Scientist: An arginine on one helix of the target lies against a leucine and two glutamates of our antibody Fv. The target is a putative nucleic acid-binding PIN-domain protein from Chamaesiphon.

Target: MSIWILDTDHLSLLHRENSQLIERLSLHQQDRVVITIVTAEEQLRGRLSVISKASDPKSKTSLSLAYQNLRLTIESLQEFEQIDFDLEAESIYHQLRQQKIRIGTQDLRIASIALANQATLLTRNYRDFSQVPNLIIDDWTRADR

Starting Fv: VH: EVQLEQSGAELMKPGASVKISCKATGYSKPDRNPEWIKQRPGHSLEWIGEILQLEGEEYYNEKVKGKVTFTADASSNTAYMQLSSLTSEDSAVYYCARHRYLNTYWGQGTTLTVSS VL: DIELTQSPATLSVTPGDSVSLSCRASQSVGRLLHWYQQKSHESPRLLIKYATQLDSGIPSRFSGSGSGTDFTLSINSVETEDFGVYFCQQRYDDEPTFGGGTKLDIK

Predicted complex (target, then binder):
């Protein structure tokens, strides 16, 4: 039983019903398909940003709709097992930072969780994540794999 | 456990507009994307479109552009489909569904009759 | 549009017969081909997902096969409750489409 971590881009494409991703998921029903707590944080931060913009008196964005979307996001995240940024992931994260790996801090935290769990990270961002030593990366949203 | 209850049958005149509702009750596993399907008597099922609630986006079948508008009210867990400028071609049973990548939960259907 | 052509349009059988229903796609849809059953005056019911996988609660006399453009729904030993219309559906692109249906009638 393999562990597959959906990066933020895969989660978004799953919500948009990307056909290649859905087809690949159908072949892996016996495996663990999960997200990280860092990805959950990113999703929530996006919704909180919209609420902040809707609070501006000049905004045309509906504040009530912004809060409804926050609730929907909270409920949607509960569909997924979420893997924590635990002490092992934190240790790996600090080691990777010392190696001057040039990717964003959120991405590095996601990579550290994947490494701590010996998981494959599903992402479209091969360019950045390929810089992380020993990280197994795949992209289930491409037809040619 | 999830139940989709649609509004009742409608008898409408050509040129009018109608709004069909679909309320979800029961377990709230994320069948969160309302989807609508049309079936004329003796015909196949026709996908009308869906709301991607998390994305705030709506996708419509190209054939219904300009005729159909989707809305949803998350607080009441109710989705709506409005059809405008009704013609006899709009006479059909309209099904709502709440799906997780497949049509898992279906409403009972709403019969629309447009009488000229 | 991805067009799905079902054949035959009507199939008359006696309970106990085994049947196969065909669905052909105008272009490859991979395994994203699903089968529904609709009995008279009822909402459609999902039978087969991803070409070959029985949905929960569906009797094992139903089976699906195929990939790409050619798909088959098989019913081993048809029962009286199986009469109705069968539709295939693709969800490969962003505009799902249904086939024209195969009506399974009692003879």
């Amino acid at each position: 039983m393999s562990i597959w971590i959906l990066d933020t881009d895969h989660l978004s494409l799953l919500h948009r019903e990307n056909s290649q991703l859905i087809e690949r998921l159908s072949l892996h029903q016996q495996d663990r398909v999960v997200i990280t707590i860092v990805t959950a944080e990113e999703q929530l931060r996006g919704r909180l940003s919209v609420i902040s913009k809707a609070s501006d008196p000049k905004s045309k964005t509906s504040l009530s709709l912004a809060y409804q979307n926050l609730r929907l996001t909270i409920e949607s995240l509960q569909e997924f097992e979420q893997i924590d940024f635990d002490l092992e992931a934190e240790s790996i994260y600090h080691q990777l930072r010392q190696q001057k790996i040039r990717i964003g801090t959120q991405d590095l935290r996601i990579a550290s969780i994947a490494l701590a769990n010996q998981a494959t990270l599903l992402t479209r961002n091969y360019r950045d994540f390929s810089q992380v030593p020993n990280l197994i990366i795949d992209d289930w949203t491409r037809a040619d794999r | 456990e999830v139940q989709l209850e649609q509004s009742g049958a409608e008898l409408m005149k050509p040129g009018a507009s109608v709004k069909i509702s679909c309320k979800a009750t029961g377990y709230s596993k994320p069948d969160r994307n309302p989807e609508w399907i049309k079936q004329r008597p003796g015909h196949s099922l026709e996908w009308i479109g869906e709301i991607l609630q998390l994305e705030g986006e709506e996708y419509y079948n190209e054939k219904v552009k300009g005729k159909v508008t989707f809305t949803a009210d998350a607080s009441s867990n109710t989705a709506y489909m409005q059809l405008s400028s009704l013609t006899s071609e709009d006479s059909a049973v309209y099904y709502c569904a709440r799906h997780r990548y497949l049509n898992t939960y279906w409403g009972q259907g709403t019969t629309l009759t447009v009488s000229s | 549009d991805i067009e799905l052509t079902q054949s035959p349009a009507t199939l008359s059988v006696t309970p106990g017969d085994s049947v196969s229903l065909s669905c052909r796609a105008s272009q490859s849809v991979g395994r994203l081909l699903h089968w529904y059953q609709q009995k008279s005056h009822e909402s459609p019911r999902l039978l087969i997902k991803y070409a070959t996988q029985l949905d929960s609660g569906i009797p094992s006399r139903f089976s699906g096969s195929g990939s790409g453009t050619d798909f088959t729904l098989s019913i081993n030993s048809v029962e009286t409750e199986d009469f109705g219309v069968y539709f295939c559906q693709q969800r490969y692109d962003d505009e799902p489409t249904f086939g024209g249906g195969t009506k399974l009638d009692i003879k």

Colleague: That is target R16. Our heavy chain (HC) and light chain (LC) are each numbered sequentially. All structures, and all gains or losses in binding, are computed rather than measured.

Scientist: HC R32 and LC R91 form salt bridges with target E79 and E17, and LC L32 rests on target S19 and E23. Weaker or stronger with HC R32S + LC L32Y + LC R91A?

Colleague: Much weaker, by prediction, with no reliable pose. Losing both salt bridges is a plausible cause, though the bulkier tyrosine may contribute.

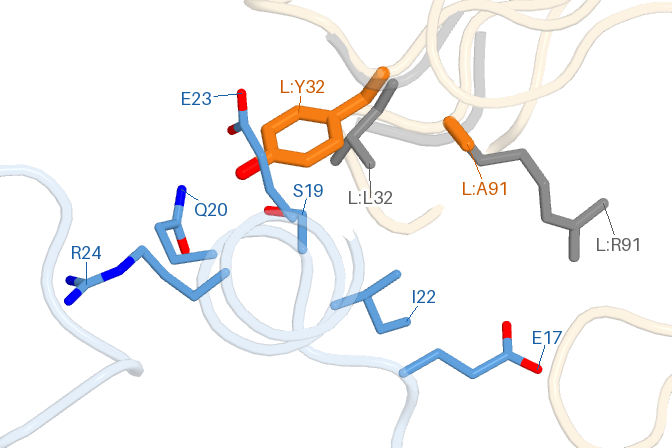
LC L32Y + LC R91A, overlaid on the earlier pose near target E17, S19 and E23, with old side chains gray, new ones orange and target residues blue. Each close-up shows one of several predicted models, with close polar atoms joined by dashes; the discussion ignores those that don't recur across predictions.

Scientist: HC N33 grazes target H15 and E17. Does HC N33L improve or spoil binding?

Colleague: It is predicted to do neither. Leucine finds no lasting contact, and HC L54 loses touch with target H15 and S76. The asparagine apparently contributes little here.

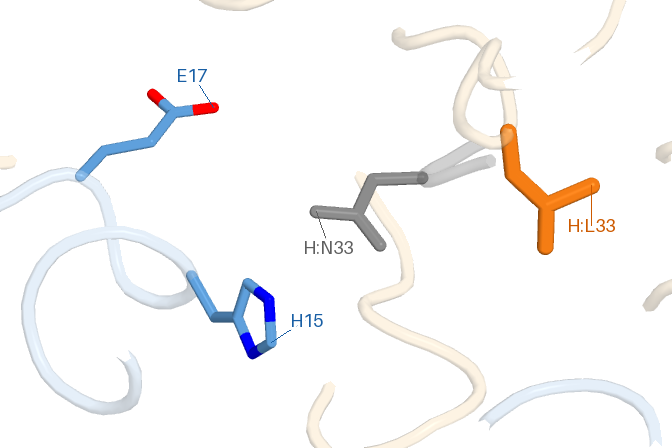
HC N33L beside target H15 and E17.

Scientist: LC Q53 hydrogen-bonds to target Q29. With LC Q53R, is the complex more or less stable?

Colleague: Far less stable in the model, with no convincing placement. Arginine's length and charge may not suit a spot where two neutral amides pair.

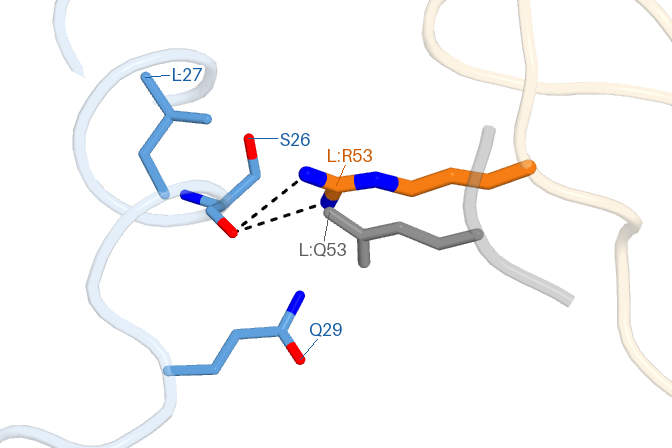
LC Q53R near target S26, L27 and Q29.

Scientist: HC P30, in CDR-H1, has no persistent target contact. Is the HC P30G variant a weaker or stronger partner?

Colleague: Stronger, the prediction suggests, making it the best design so far. Glycine only brushes target E79, but HC N33 gains a hydrogen bond to target E17, while HC A74 leaves target Q68. Removing proline's rigid ring probably lets the loop settle better.

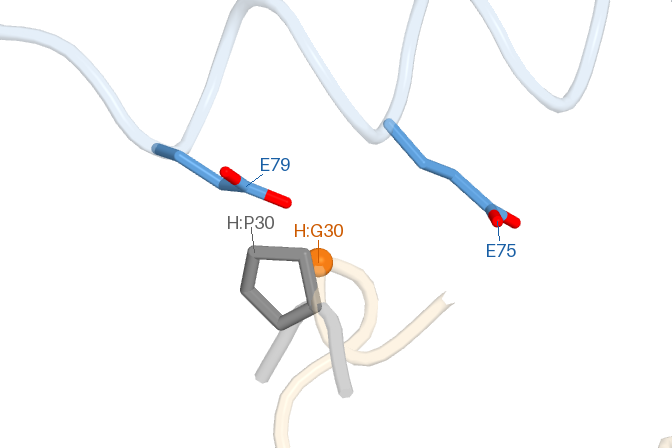
HC P30G near target E75 and E79.

Scientist: HC H99, in CDR-H3, now makes no stable contact. Is the effect of HC H99R on affinity positive, negative or null?

Colleague: Negative, as computed. Arginine forms a salt bridge with target E17, but HC R32 loses its bridge to target E79, which acidic HC D31 now approaches. The new pairing seems to cost more than it brings.

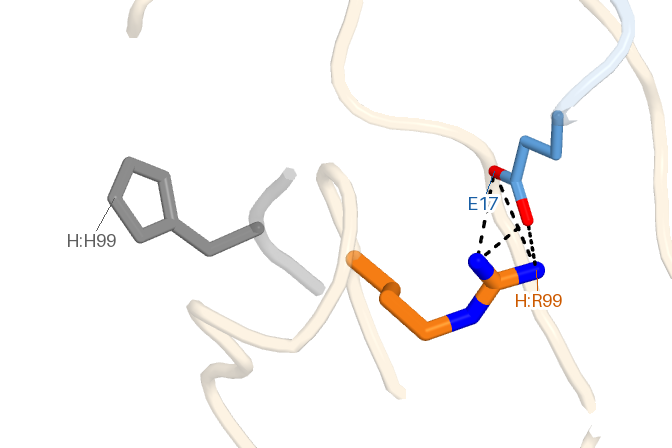
HC H99R beside target E17.

Scientist: HC L54 nestles against target H15, L72, T73 and S76, its backbone hydrogen-bonded to target R47. Weaker or stronger with HC L54H?

Colleague: Much weaker is the prediction, and no credible pose emerges. This niche probably suits a compact aliphatic group better than a polar ring.

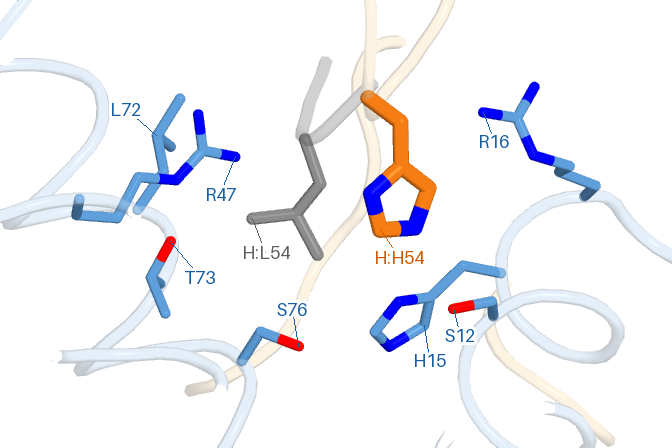
HC L54H, overlaid on the earlier pose among target H15, R47, L72, T73 and S76.

Scientist: HC G30 skims target E79, HC R32 pairs with E79 and touches target S76, and LC L32 covers target S19 and E23. Does HC G30S + HC R32D + LC L32A help or hurt?

Colleague: It is expected to hurt badly, leaving the pose uncertain. Aspartate would face a like charge and alanine would cover less surface, but their effects cannot be separated.

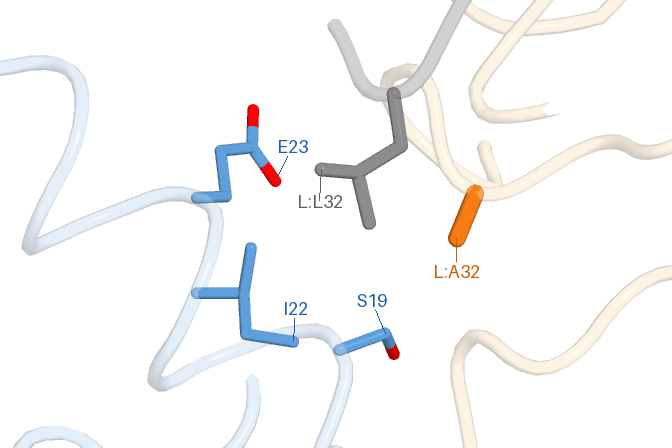
LC L32A near target S19, I22 and E23.

Scientist: HC Y101 lies against target L14, E17 and I22. Would HC Y101K make the complex more or less stable?

Colleague: Much less stable, computationally, with no dependable pose. Lysine could in principle pair with target E17, but it probably cannot replace a broad ring against hydrophobic side chains.

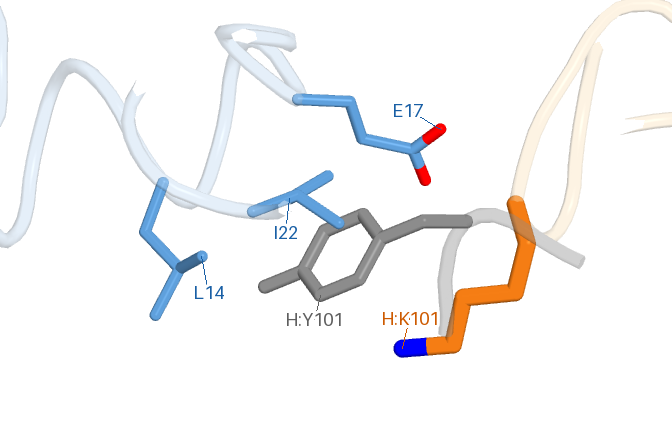
HC Y101K near target L14, E17 and I22.

Scientist: HC E50 sits near the like charge of target E17, while HC Y101 and LC L32 keep the contacts described. Is HC E50N + HC Y101V + LC L32W a weaker or stronger partner?

Colleague: Far weaker, it appears from the model, which cannot place it reliably. Any relief of repulsion may be outweighed by losing the tyrosine ring or accommodating tryptophan.

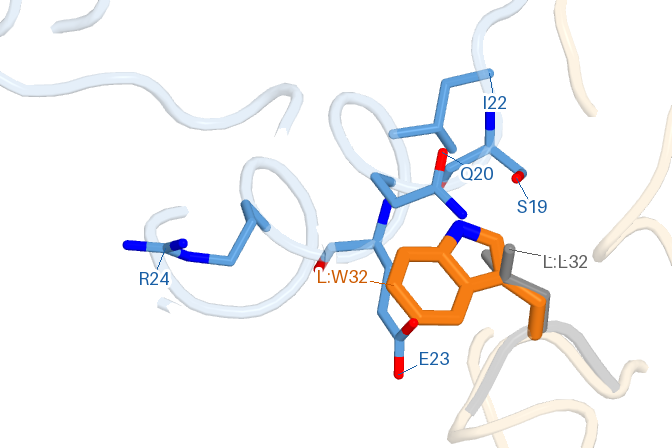
LC L32W, overlaid on the earlier pose near target S19, I22 and E23.

Scientist: LC R31 leans on target E23 and L27, with a hydrogen bond to target S26 and a backbone one to E23. What is the effect of LC R31L on affinity?

Colleague: Positive, by prediction, so this joins HC P30G in the best design so far. Leucine keeps the packing and backbone bond, although the S26 bond goes, as does HC A74's contact with target L72. The position seems to need a nonpolar surface more than a charge.

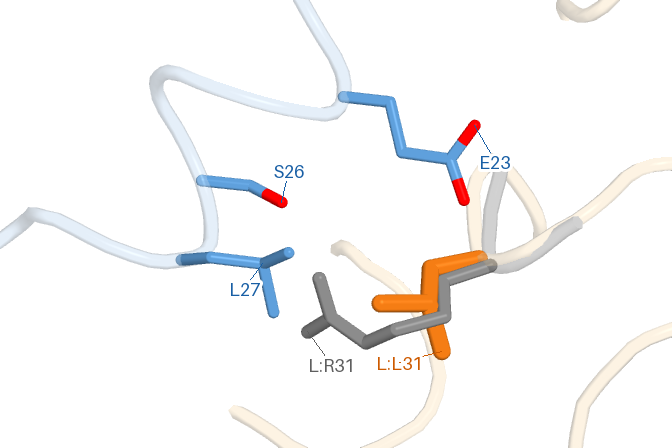
LC R31L beside target E23, S26 and L27.

Scientist: HC L54 now touches target H15, R47 and L72, HC E55 meets target H15 and R16, and LC Y50 covers target I22 and S26. Weaker or stronger with HC L54W + HC E55K + LC Y50V?

Colleague: Much weaker in the calculation, without a trustworthy pose. Tryptophan may crowd the niche, lysine may repel target R16, and valine may leave a gap. Any of these could be responsible.

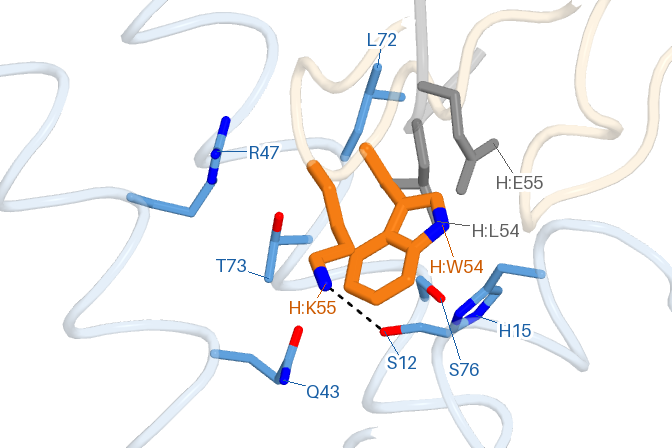
HC L54W + HC E55K near target H15, R47 and L72.

Scientist: HC D31 and HC G56 have no regular target contacts, and HC L54 sits as before. Does HC D31L + HC L54V + HC G56D improve or spoil binding?

Colleague: It is predicted to improve it, and all three enter the best design so far. Valine keeps target H15 and the backbone bond to target R47, while HC Q53 takes over target L72. HC R32 now packs against H15, and HC N33 bonds to H15's backbone. The other two new residues make no lasting contact. The loops may fit better overall, but no single change can take the credit.

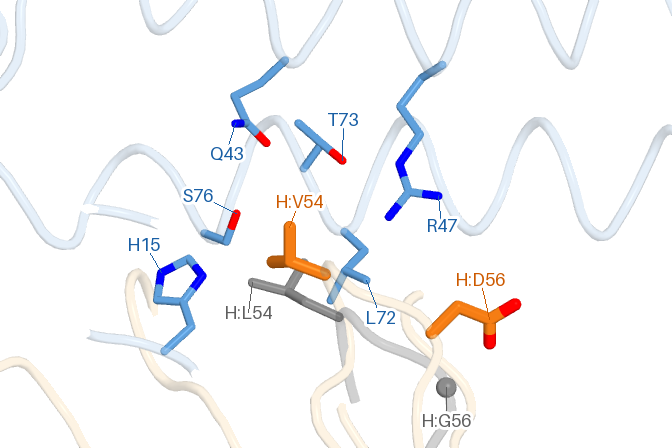
HC L54V + HC G56D near target H15, R47 and L72.

Scientist: So HC R32 touches target H15 and forms a salt bridge with target E79. Is the complex more or less stable with HC R32G?

Colleague: Less stable, as modelled. Glycine holds no contact and the binder shifts. HC R100 takes over both partners and HC E55 pairs with target R16, but HC N33, L52 and Q53 lose contacts. The compensation looks only partial.

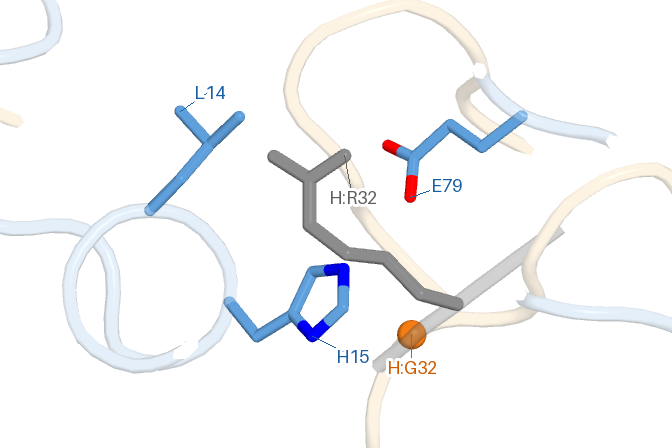
HC R32G near target L14, H15 and E79.

Scientist: HC L52 packs against target R16, HC Y59 hydrogen-bonds to it, and LC L32 spans target S19, I22 and E23. Is HC L52I + HC Y59D + LC L32H a weaker or stronger partner?

Colleague: Much weaker, the prediction indicates. Isoleucine touches target H15 and R16, and histidine bonds to target E23 and the backbone of S19, but aspartate finds no partner. The pose moves, and CDR-H1 loses contacts with target H15, E75 and Q78. New hydrogen bonds apparently do not offset those losses.

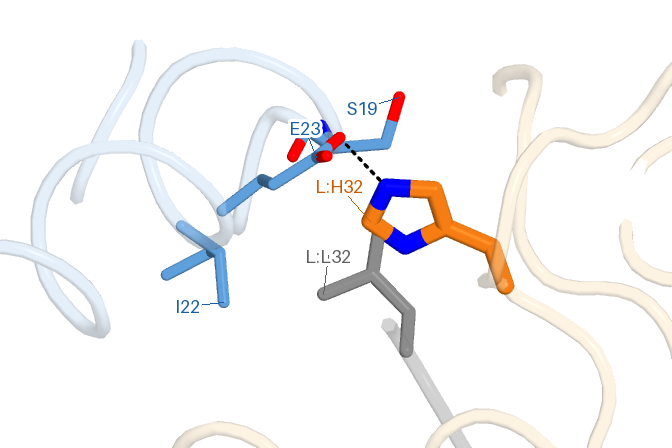
LC L32H beside target S19, I22 and E23.

Scientist: HC Y101 now lies among target L14, L25, V33 and F80, its backbone bonded to target E79. HC L52 touches target R16, and LC Y92 touches target S19. How does HC L52F + HC Y101T + LC Y92E affect affinity?

Colleague: The computed effect is strongly negative, with no settled pose. Threonine probably underfills that hydrophobic patch, though the other changes may also matter.

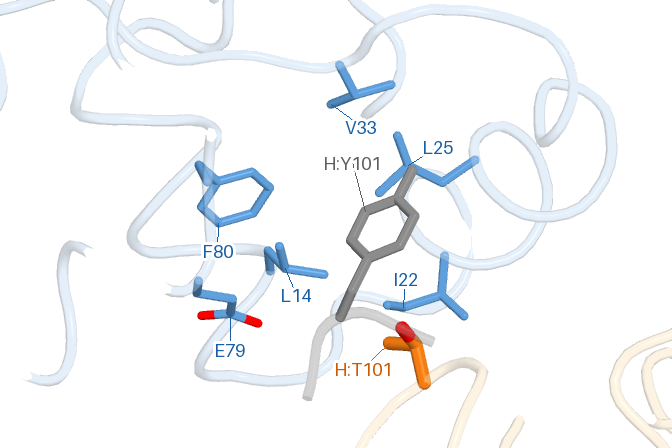
HC Y101T, overlaid on the earlier pose among target L14, L25, V33 and F80.

Scientist: Which design comes out best overall?

Colleague: The one with HC P30G + HC D31L + HC L54V + HC G56D + LC R31L, predicted to bind far better than the start, with a confidently modelled interface.

Final Fv: VH: EVQLEQSGAELMKPGASVKISCKATGYSKGLRNPEWIKQRPGHSLEWIGEILQVEDEEYYNEKVKGKVTFTADASSNTAYMQLSSLTSEDSAVYYCARHRYLNTYWGQGTTLTVSS VL: DIELTQSPATLSVTPGDSVSLSCRASQSVGLLLHWYQQKSHESPRLLIKYATQLDSGIPSRFSGSGSGTDFTLSINSVETEDFGVYFCQQRYDDEPTFGGGTKLDIK

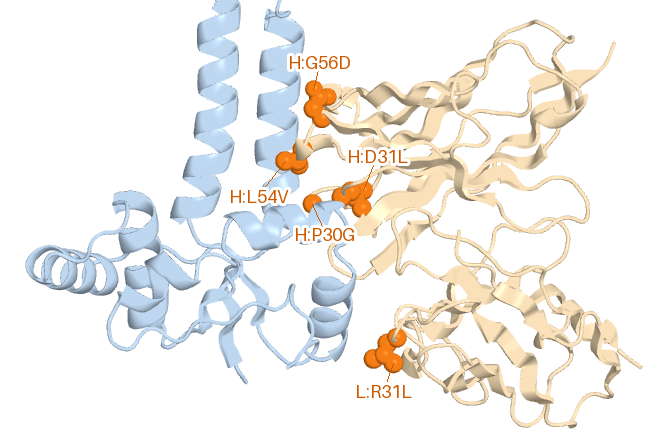
The final complex, with the target pale blue, the binder pale orange and changed side chains as orange spheres.

Scientist: What does this target want from a binder?

Colleague: The predictions favor tyrosine at HC 101 against target L14, L25, V33 and F80, arginine at HC 32 for target E79, and a neutral amide at LC 53 for target Q29. They favor glycine at HC 30, whose backbone ends up bonded to target E75, leucine at LC 31 against target L27, and a compact aliphatic residue at HC 54 beside target H15.

The model also keeps HC L52, E55, E57 and Y59 around target R16, LC R91 paired with target E17, and LC L32 and Y50 against target I22, though none is tested alone. The predictions argue against rings at HC 54, lysine or small residues at HC 101, arginine at LC 53, and adding a salt bridge at the expense of an existing one.